# Fitting a helical minibinder to a C40 family peptidase

The binder covers a surface of loops and a short helical stretch on a C40 family peptidase from Neisseriales. This patch mixes positively charged arginine and lysine side chains with aromatic rings, and the 78-residue minibinder lays two helices across it.

Target sequence: MMCWLVLLLLSPLASAADHEKTVAVEEPQPAVPLQLQKDLAGEVLLQAMSLTGIAYRFGGQSPATGFDCSGLIRFVFLKSVGYELPRTAAEQARQGKAVGMGELQAGDIVFFNTRGFRFSHSGIYLGKGKFIHAPRAGKTIGISDMTQAYWVKRFDGARRILQHTKAKPPEAPAK

Starting binder: QNLGDDDSEEAREARERMANIMRDIIQEIEEGPVDEETLDDLEADVAFMAKKLKGGKEYALAMALLALIAKDKKKLAQ

Co-folded model of the target and the binder:
């Protein structure tokens, strides 16, 4: 009788392992003030517009070499607001905050599936249905209308980087 | 790097996605009219997919679609 009672008391599956396994940080992070966010978006747009007419180059990431789509975005954010983005479109698609098409703001990164895989093309949203991008070989950096059916059908999400610039922005992971 | 010859599940899924995109392109052209800039973009997309699909059954669809686009571009040039 005593052995069974002791064994039952010694097998608590709810041991200390579960007493505090919630996410360590759930606290909402303060948003960047709207006016600062607009000013930073203005810097991104000015930098992007300054690159108009530079040739598309596969693997390119500078004005001297030309740009591919994700190389343009990386350069613009680094030079305008000091935000270092990863090199590939797929990695960039995981940065910042996800944004729906109805919520786009100037400075958002827009993604498209043009080639049968996600994030196969990208650009920077200028507002009013326009975006700037390095389109493809034989073209130059320029502005396209993403309200046209071609772009609408291929829209593959958007990311807002500027909510997480030098102010107090958090990333999705707390740590 | 040729998806057409690759029997893996990943390659088969990639070919199915490309085939679906090409069917959507056909519908997009049929719903028309599409301008020359859009046809140029579609042509580049289909040419990329054709290169990846060479050797598979989806290649014929890609080549037929390139011919359709070329015909429509010729019409716009007239």
């Amino acid at each position: 009788m005593m052995c069974w009672l002791v064994l039952l008391l010694l097998s608590p599956l709810a041991s200390a392992a579960d007493h505090e396994k919630t996410v360590a940080v759930e606290e909402p992070q303060p948003a960047v003030p709207l006016q600062l966010q607009k000013d930073l978006a203005g810097e991104v747009l000015l930098q992007a517009m300054s690159l108009t007419g530079i040739a598309y180059r596969f693997g390119g990431q500078s004005p001297a070499t030309g740009f591919d789509c994700s190389g343009l975005i990386r350069f613009v954010f680094l030079k305008s607001v000091g935000y270092e983005l990863p090199r590939t479109a797929a990695e960039q698609a995981r940065q910042g905050k996800a944004v729906g098409m109805g919520e786009l703001q100037a400075g958002d990164i827009v993604f498209f599936n043009t080639r049968g895989f996600r994030f196969s093309h990208s650009g920077i949203y200028l507002g009013k249905g326009k975006f700037i991008h390095a389109p493809r070989a034989g073209k130059t950096i320029g502005i396209s209308d993403m309200t046209q059916a071609y772009w609408v059908k291929r829209f593959d999400g958007a990311r807002r980087i500027l909510q997480h610039t030098k102010a107090k922005p958090p990333e999705a992971p707390a740590k | 790097q040729n998806l057409g010859d690759d029997d893996s599940e990943e390659a088969r899924e990639a070919r199915e996605r490309m085939a679906n995109i090409m069917r959507d392109i056909i519908q997009e052209i049929e719903e028309g009219p599409v301008d020359e800039e859009t046809l140029d973009d579609l042509e580049a997309d289909v040419a990329f997919m054709a290169k990846k699909l060479k050797g598979g059954k989806e290649y014929a669809l890609a080549m037929a679609l390139l011919a359709l686009i070329a015909k429509d571009k010729k019409k716009l040039a007239q």

All structures and binding effects here are computed rather than measured, so they may be mistaken. Each mutant is made from the template, meaning the best design so far, and is compared with it. Residues numbered above 100 belong to the target.

## 1. I21V

In the binder's first helix, I21 grazes target G116. Is the I21V mutant predicted to bind less well than the starting design?

Result: No, it is predicted to bind far better, and it becomes the template. V21 lightly touches T114 and G116, while binder D45 and M49 gain packing against target R115. Removing one methylene group probably lets the binder settle more snugly on this loop.

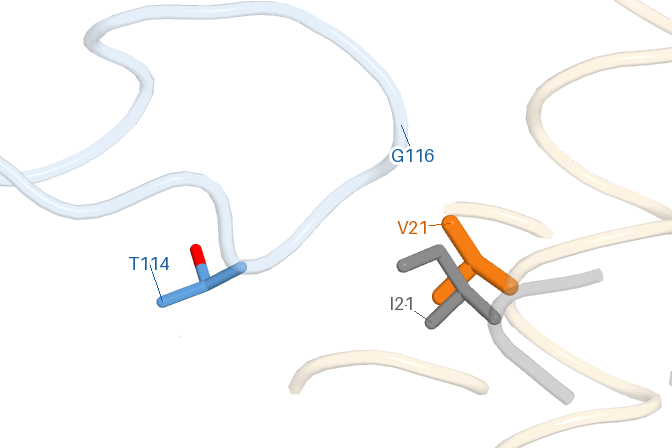
I21V beside T114 and G116, with the old side chain in gray, the new one in orange and target residues in blue. Only one of the repeated predictions is pictured each time, with dashes for its possible hydrogen bonds; the description keeps to bonds found in a majority of the models.

## 2. T38W

T38, in the binder's second helix, rests against target Y150. Where does T38W land relative to the template?

Result: Far below it in predicted binding. W38 contacts both A149 and Y150, but binder D45 and M49 lose their packing against R115, and F48 loses F117. The large indole may lever the rest of the helix away from the target loop.

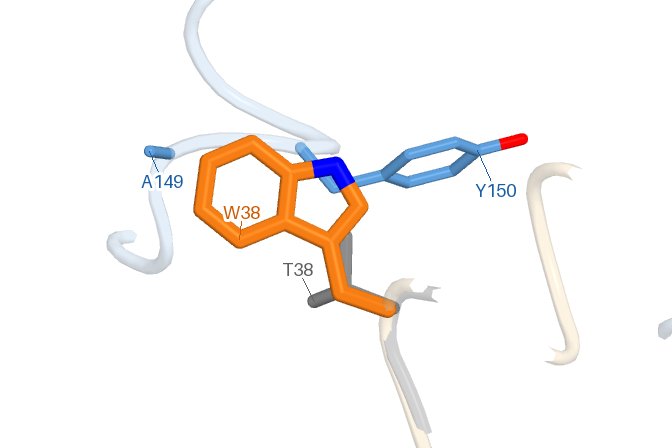
T38W with target A149 and Y150.

## 3. E28L

E28, in the first helix, lies against target K153 and forms a salt bridge with R154. Is tighter or looser binding expected after E28L?

Result: Much looser binding is expected. The mutant cannot be placed reliably on the target, so its contacts are unknown. Leucine cannot form a salt bridge, which suggests that the charge pair helps anchor the binder.

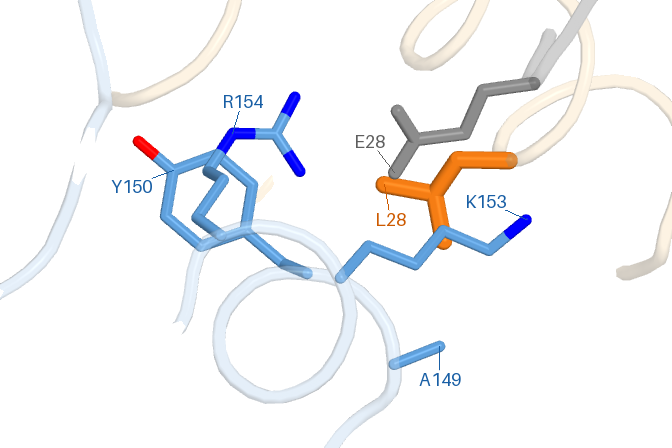
E28L with target A149, Y150, K153 and R154.

## 4. D40Y

D40, in the second helix, only brushes target R136. Does the modelled D40Y mutant bind less well than the template?

Result: Yes, its predicted binding is weaker. Y40 also makes only glancing contact with R136. The substitution probably gives up a longer-range attraction between aspartate and arginine, with no packing gained in return.

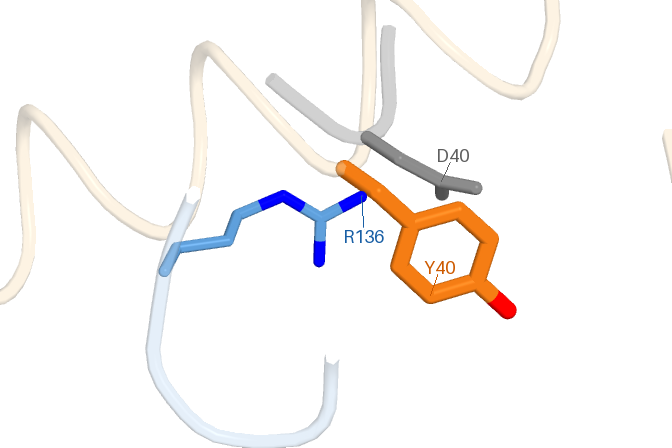
D40Y beside target R136.

## 5. M18E

M18, in the first helix, makes light contact with target R115. Where does M18E fall relative to the template?

Result: Far below it in computed binding. E18 still only grazes R115, and the binder shifts. Binder E37 and T38 pick up target Q148, and D45 packs against Y150 instead of T114 and R115. Binder R17 also loses its hydrogen bond to the G116 backbone. An acid here seems to disturb the fit at the loop, despite the nearby arginine.

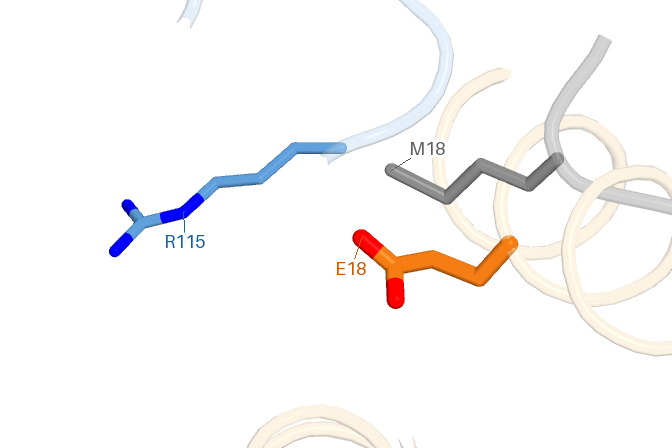
M18E beside target R115.

## 6. D41N

D41, in the second helix, forms a salt bridge with target R136 and leans on Y150. Does D41N tighten or loosen predicted binding?

Result: It tightens predicted binding, and N41 joins V21 in the template. The neutral amide hydrogen-bonds to R136 and keeps the Y150 contact. One possible reason is that an amide costs less than a carboxylate to withdraw from water beside an aromatic ring.

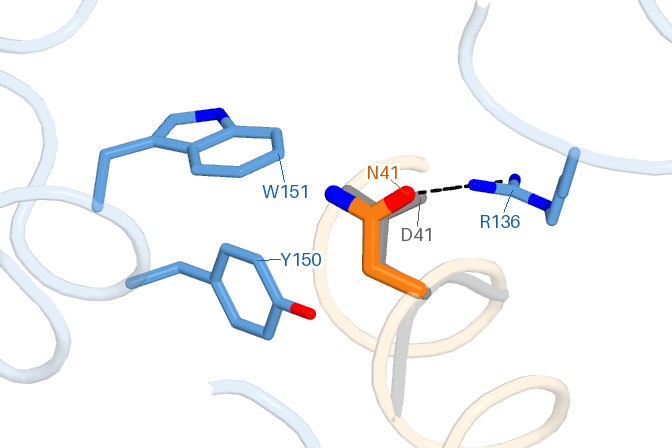
D41N with target R136, Y150 and W151.

## 7. A44G

A44, in the second helix, sits against target R136. Is the A44G mutant expected to bind less well than the template?

Result: No, about as well in the prediction, and the template keeps alanine. G44 skims R115 and R136. Binder D40 gains a backbone hydrogen bond with R136 and salt bridges to R136 and K139, while D45 loses its packing against R115. These gains may be offset by the lost packing and by glycine's low helix propensity.

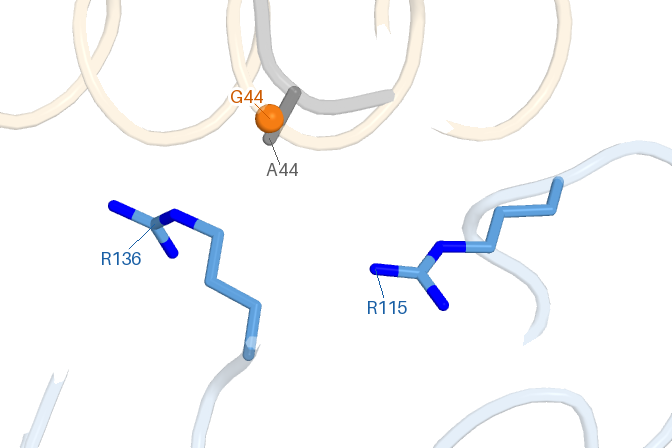
A44G with target R115 and R136.

## 8. T38M

Binder T38 still rests against target Y150. Where does T38M stand against the template?

Result: On par in predicted binding, so threonine stays. M38 has only slight contact with Y150, suggesting that close packing here is not essential. Flexible methionine can presumably bend aside where the rigid ring of tryptophan cannot.

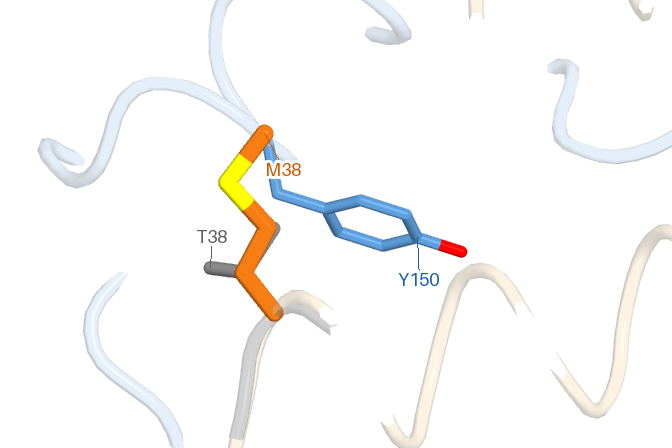
T38M beside target Y150, with the old binder laid onto the new pose.

## 9. E28L

Binder E28 contacts target K153 and pairs with R154. With N41 now in the template, is binding expected to be tighter or looser after E28L?

Result: Again, predicted binding is much looser, and no dependable bound arrangement emerges. The same outcome in two backgrounds strengthens the inference that this glutamate is an anchor.

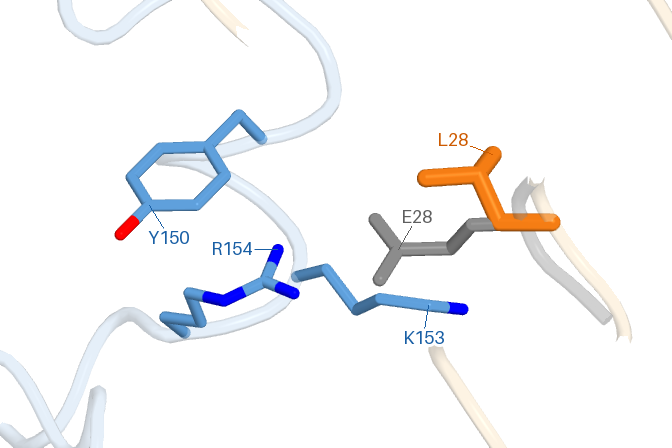
E28L laid onto the earlier design's pose, with target Y150, K153 and R154.

## 10. D40L

Binder D40 lies just within reach of target R136. Is the D40L mutant predicted to bind less well than the template?

Result: Yes, modelled binding is weaker. L40 makes no lasting contact with the target. An aromatic and an aliphatic replacement both fall short, so the missing negative charge is a plausible common cause.

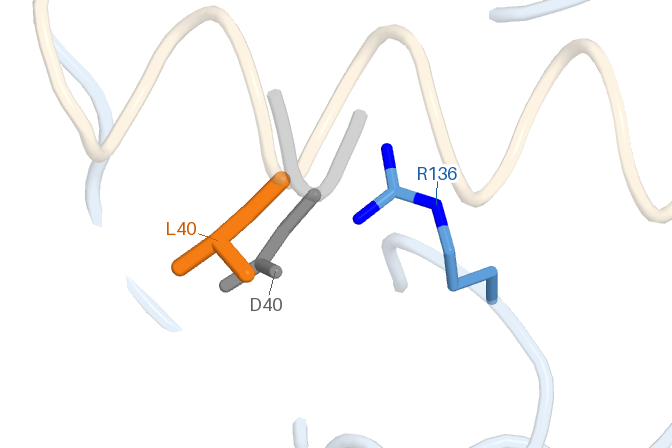
D40L with target R136.

## 11. A44S

The methyl group of binder A44 meets target R136. Where does A44S land relative to the template?

Result: Level with it in computed binding, and the substitution is not kept. S44 stays against R136 and adds a hydrogen bond to R115. That bond may do little more than replace those both groups would make with water.

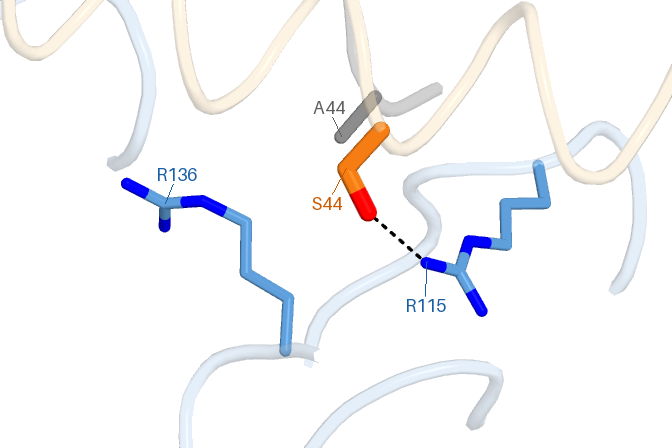
A44S with target R115 and R136.

## 12. N41H

Binder N41 hydrogen-bonds to target R136 and lies against Y150. Is modelled binding tighter or looser after N41H?

Result: Looser in the prediction, so asparagine stays. H41 makes the same kinds of contact with the same partners, which leaves the difference unexplained. Its larger ring may simply fit less comfortably.

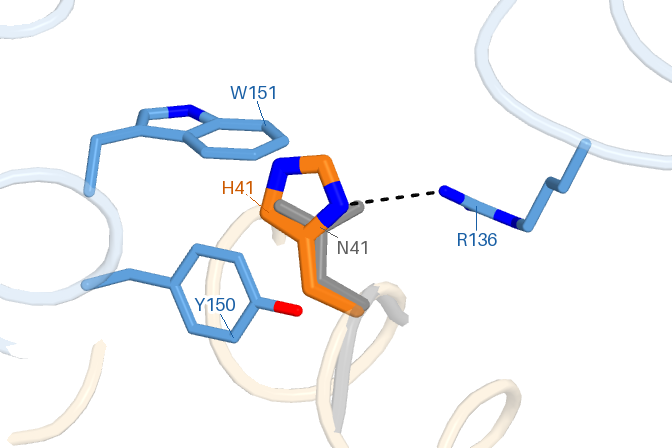
N41H with target R136, Y150 and W151.

## 13. V21T

Binder V21 lightly touches target T114 and G116. Should the V21T mutant be expected to bind less well than the template?

Result: No, it is predicted to bind better, and T21 is carried forward alongside N41. It packs against G116, although binder R17 loses its hydrogen bond to that residue's backbone. Threonine keeps the compact, branched shape of valine, and its hydroxyl may better suit the polar backbone exposed at a glycine.

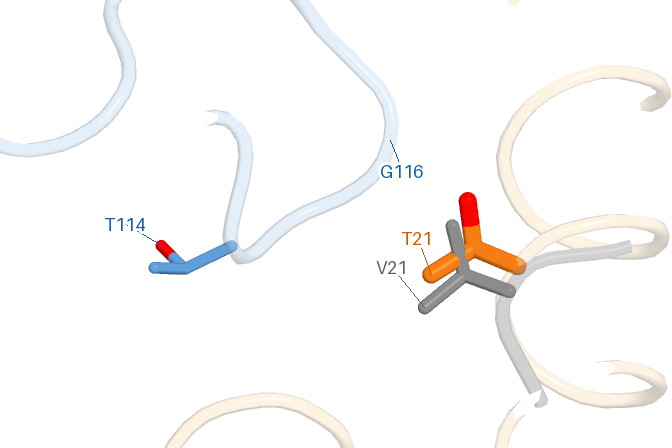
V21T with target T114 and G116.

## 14. A44G

In the template carrying T21, binder A44 only skims target R115 and R136. Where does A44G land now?

Result: On par again in predicted binding, and alanine remains. G44 keeps both faint contacts. Elsewhere on the binder, R17 regains its bond to G116, M18 meets F117, and D40 forms a backbone hydrogen bond with R136. As before, the cost of glycine in a helix may cancel the added contacts.

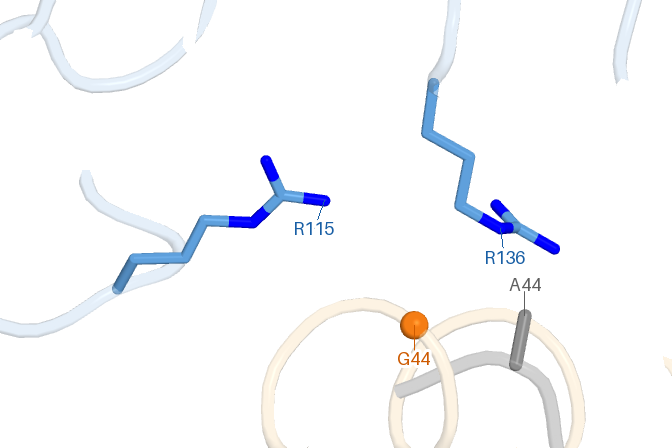
A44G beside target R115 and R136.

## 15. M49L

M49, in the second helix, lies against target R115. Does M49L give tighter or looser computed binding?

Result: Looser computed binding, so methionine stays. L49 still contacts R115 and binder R17 recovers its bond to G116, but D45 no longer packs against R115. The shorter, branched leucine may support this arginine less well.

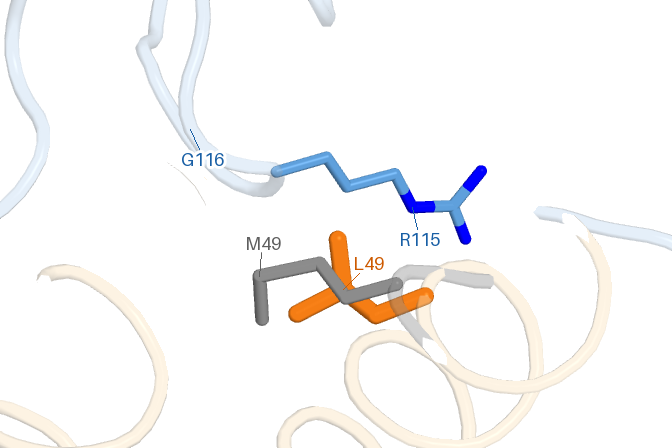
M49L with target R115 and G116.

## 16. M18D

Binder M18 now brushes target R115 and G116. Is the M18D mutant predicted to bind less well than the template?

Result: Yes, its predicted binding is far weaker. D18 only grazes R115. Binder D45 again trades its packing against T114 and R115 for Y150, and F48 loses F117. Both acids at position 18 thus disrupt contacts made by the second helix, perhaps because methionine helps hold the helices in a shape that matches the loop.

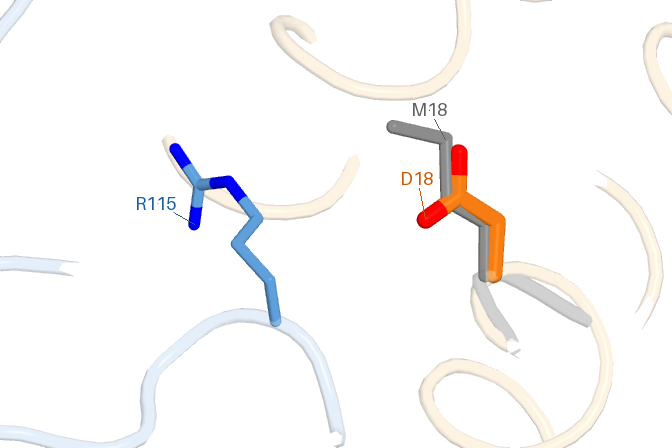
M18D beside target R115, with the old binder laid onto the new pose.

## What this target wants from a binder

The best design of the series differs from the start by I21T and D41N. It is predicted to bind far better, and its interface is modelled with confidence.

Final binder: QNLGDDDSEEAREARERMANTMRDIIQEIEEGPVDEETLDNLEADVAFMAKKLKGGKEYALAMALLALIAKDKKKLAQ

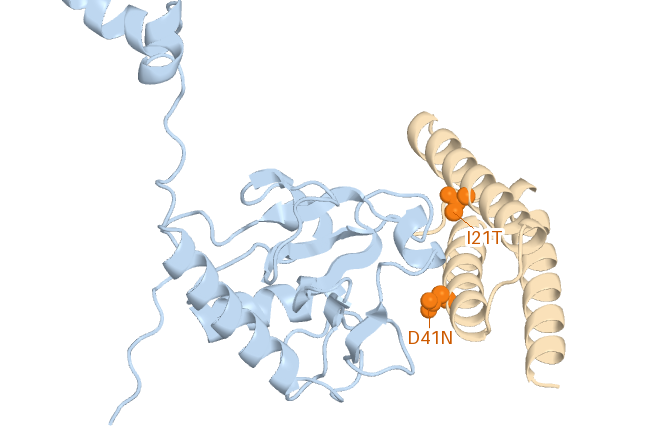
The final complex, with the target in pale blue, the binder in pale orange and the side chains that differ from the start as orange spheres.

At the target loop from T114 to F117, the predictions favor a compact residue at binder position 21, with threonine ahead of valine and valine well ahead of isoleucine. Binder D45, F48 and M49 gather around R115. D45 supplies a salt bridge to it and a hydrogen bond to Y150, while F48 also meets F117. Neither D45 nor F48 is varied, so their value is inferred from contacts alone. At position 49, methionine is preferred to leucine.

Around the target helix and R136, the predictions favor glutamate at binder position 28 to pair with R154, asparagine at 41 to span R136 and Y150, and aspartate at 40. Binder T38 and L42 also cover Y150. Position 38 tolerates methionine, and position 44 accepts alanine, glycine or serine about equally.

The predictions disfavor acids at 18, leucine at 28 and tryptophan at 38 most strongly, followed by tyrosine or leucine at 40, histidine at 41 and leucine at 49. Although this surface is positively charged, they reward negative charge only at particular positions.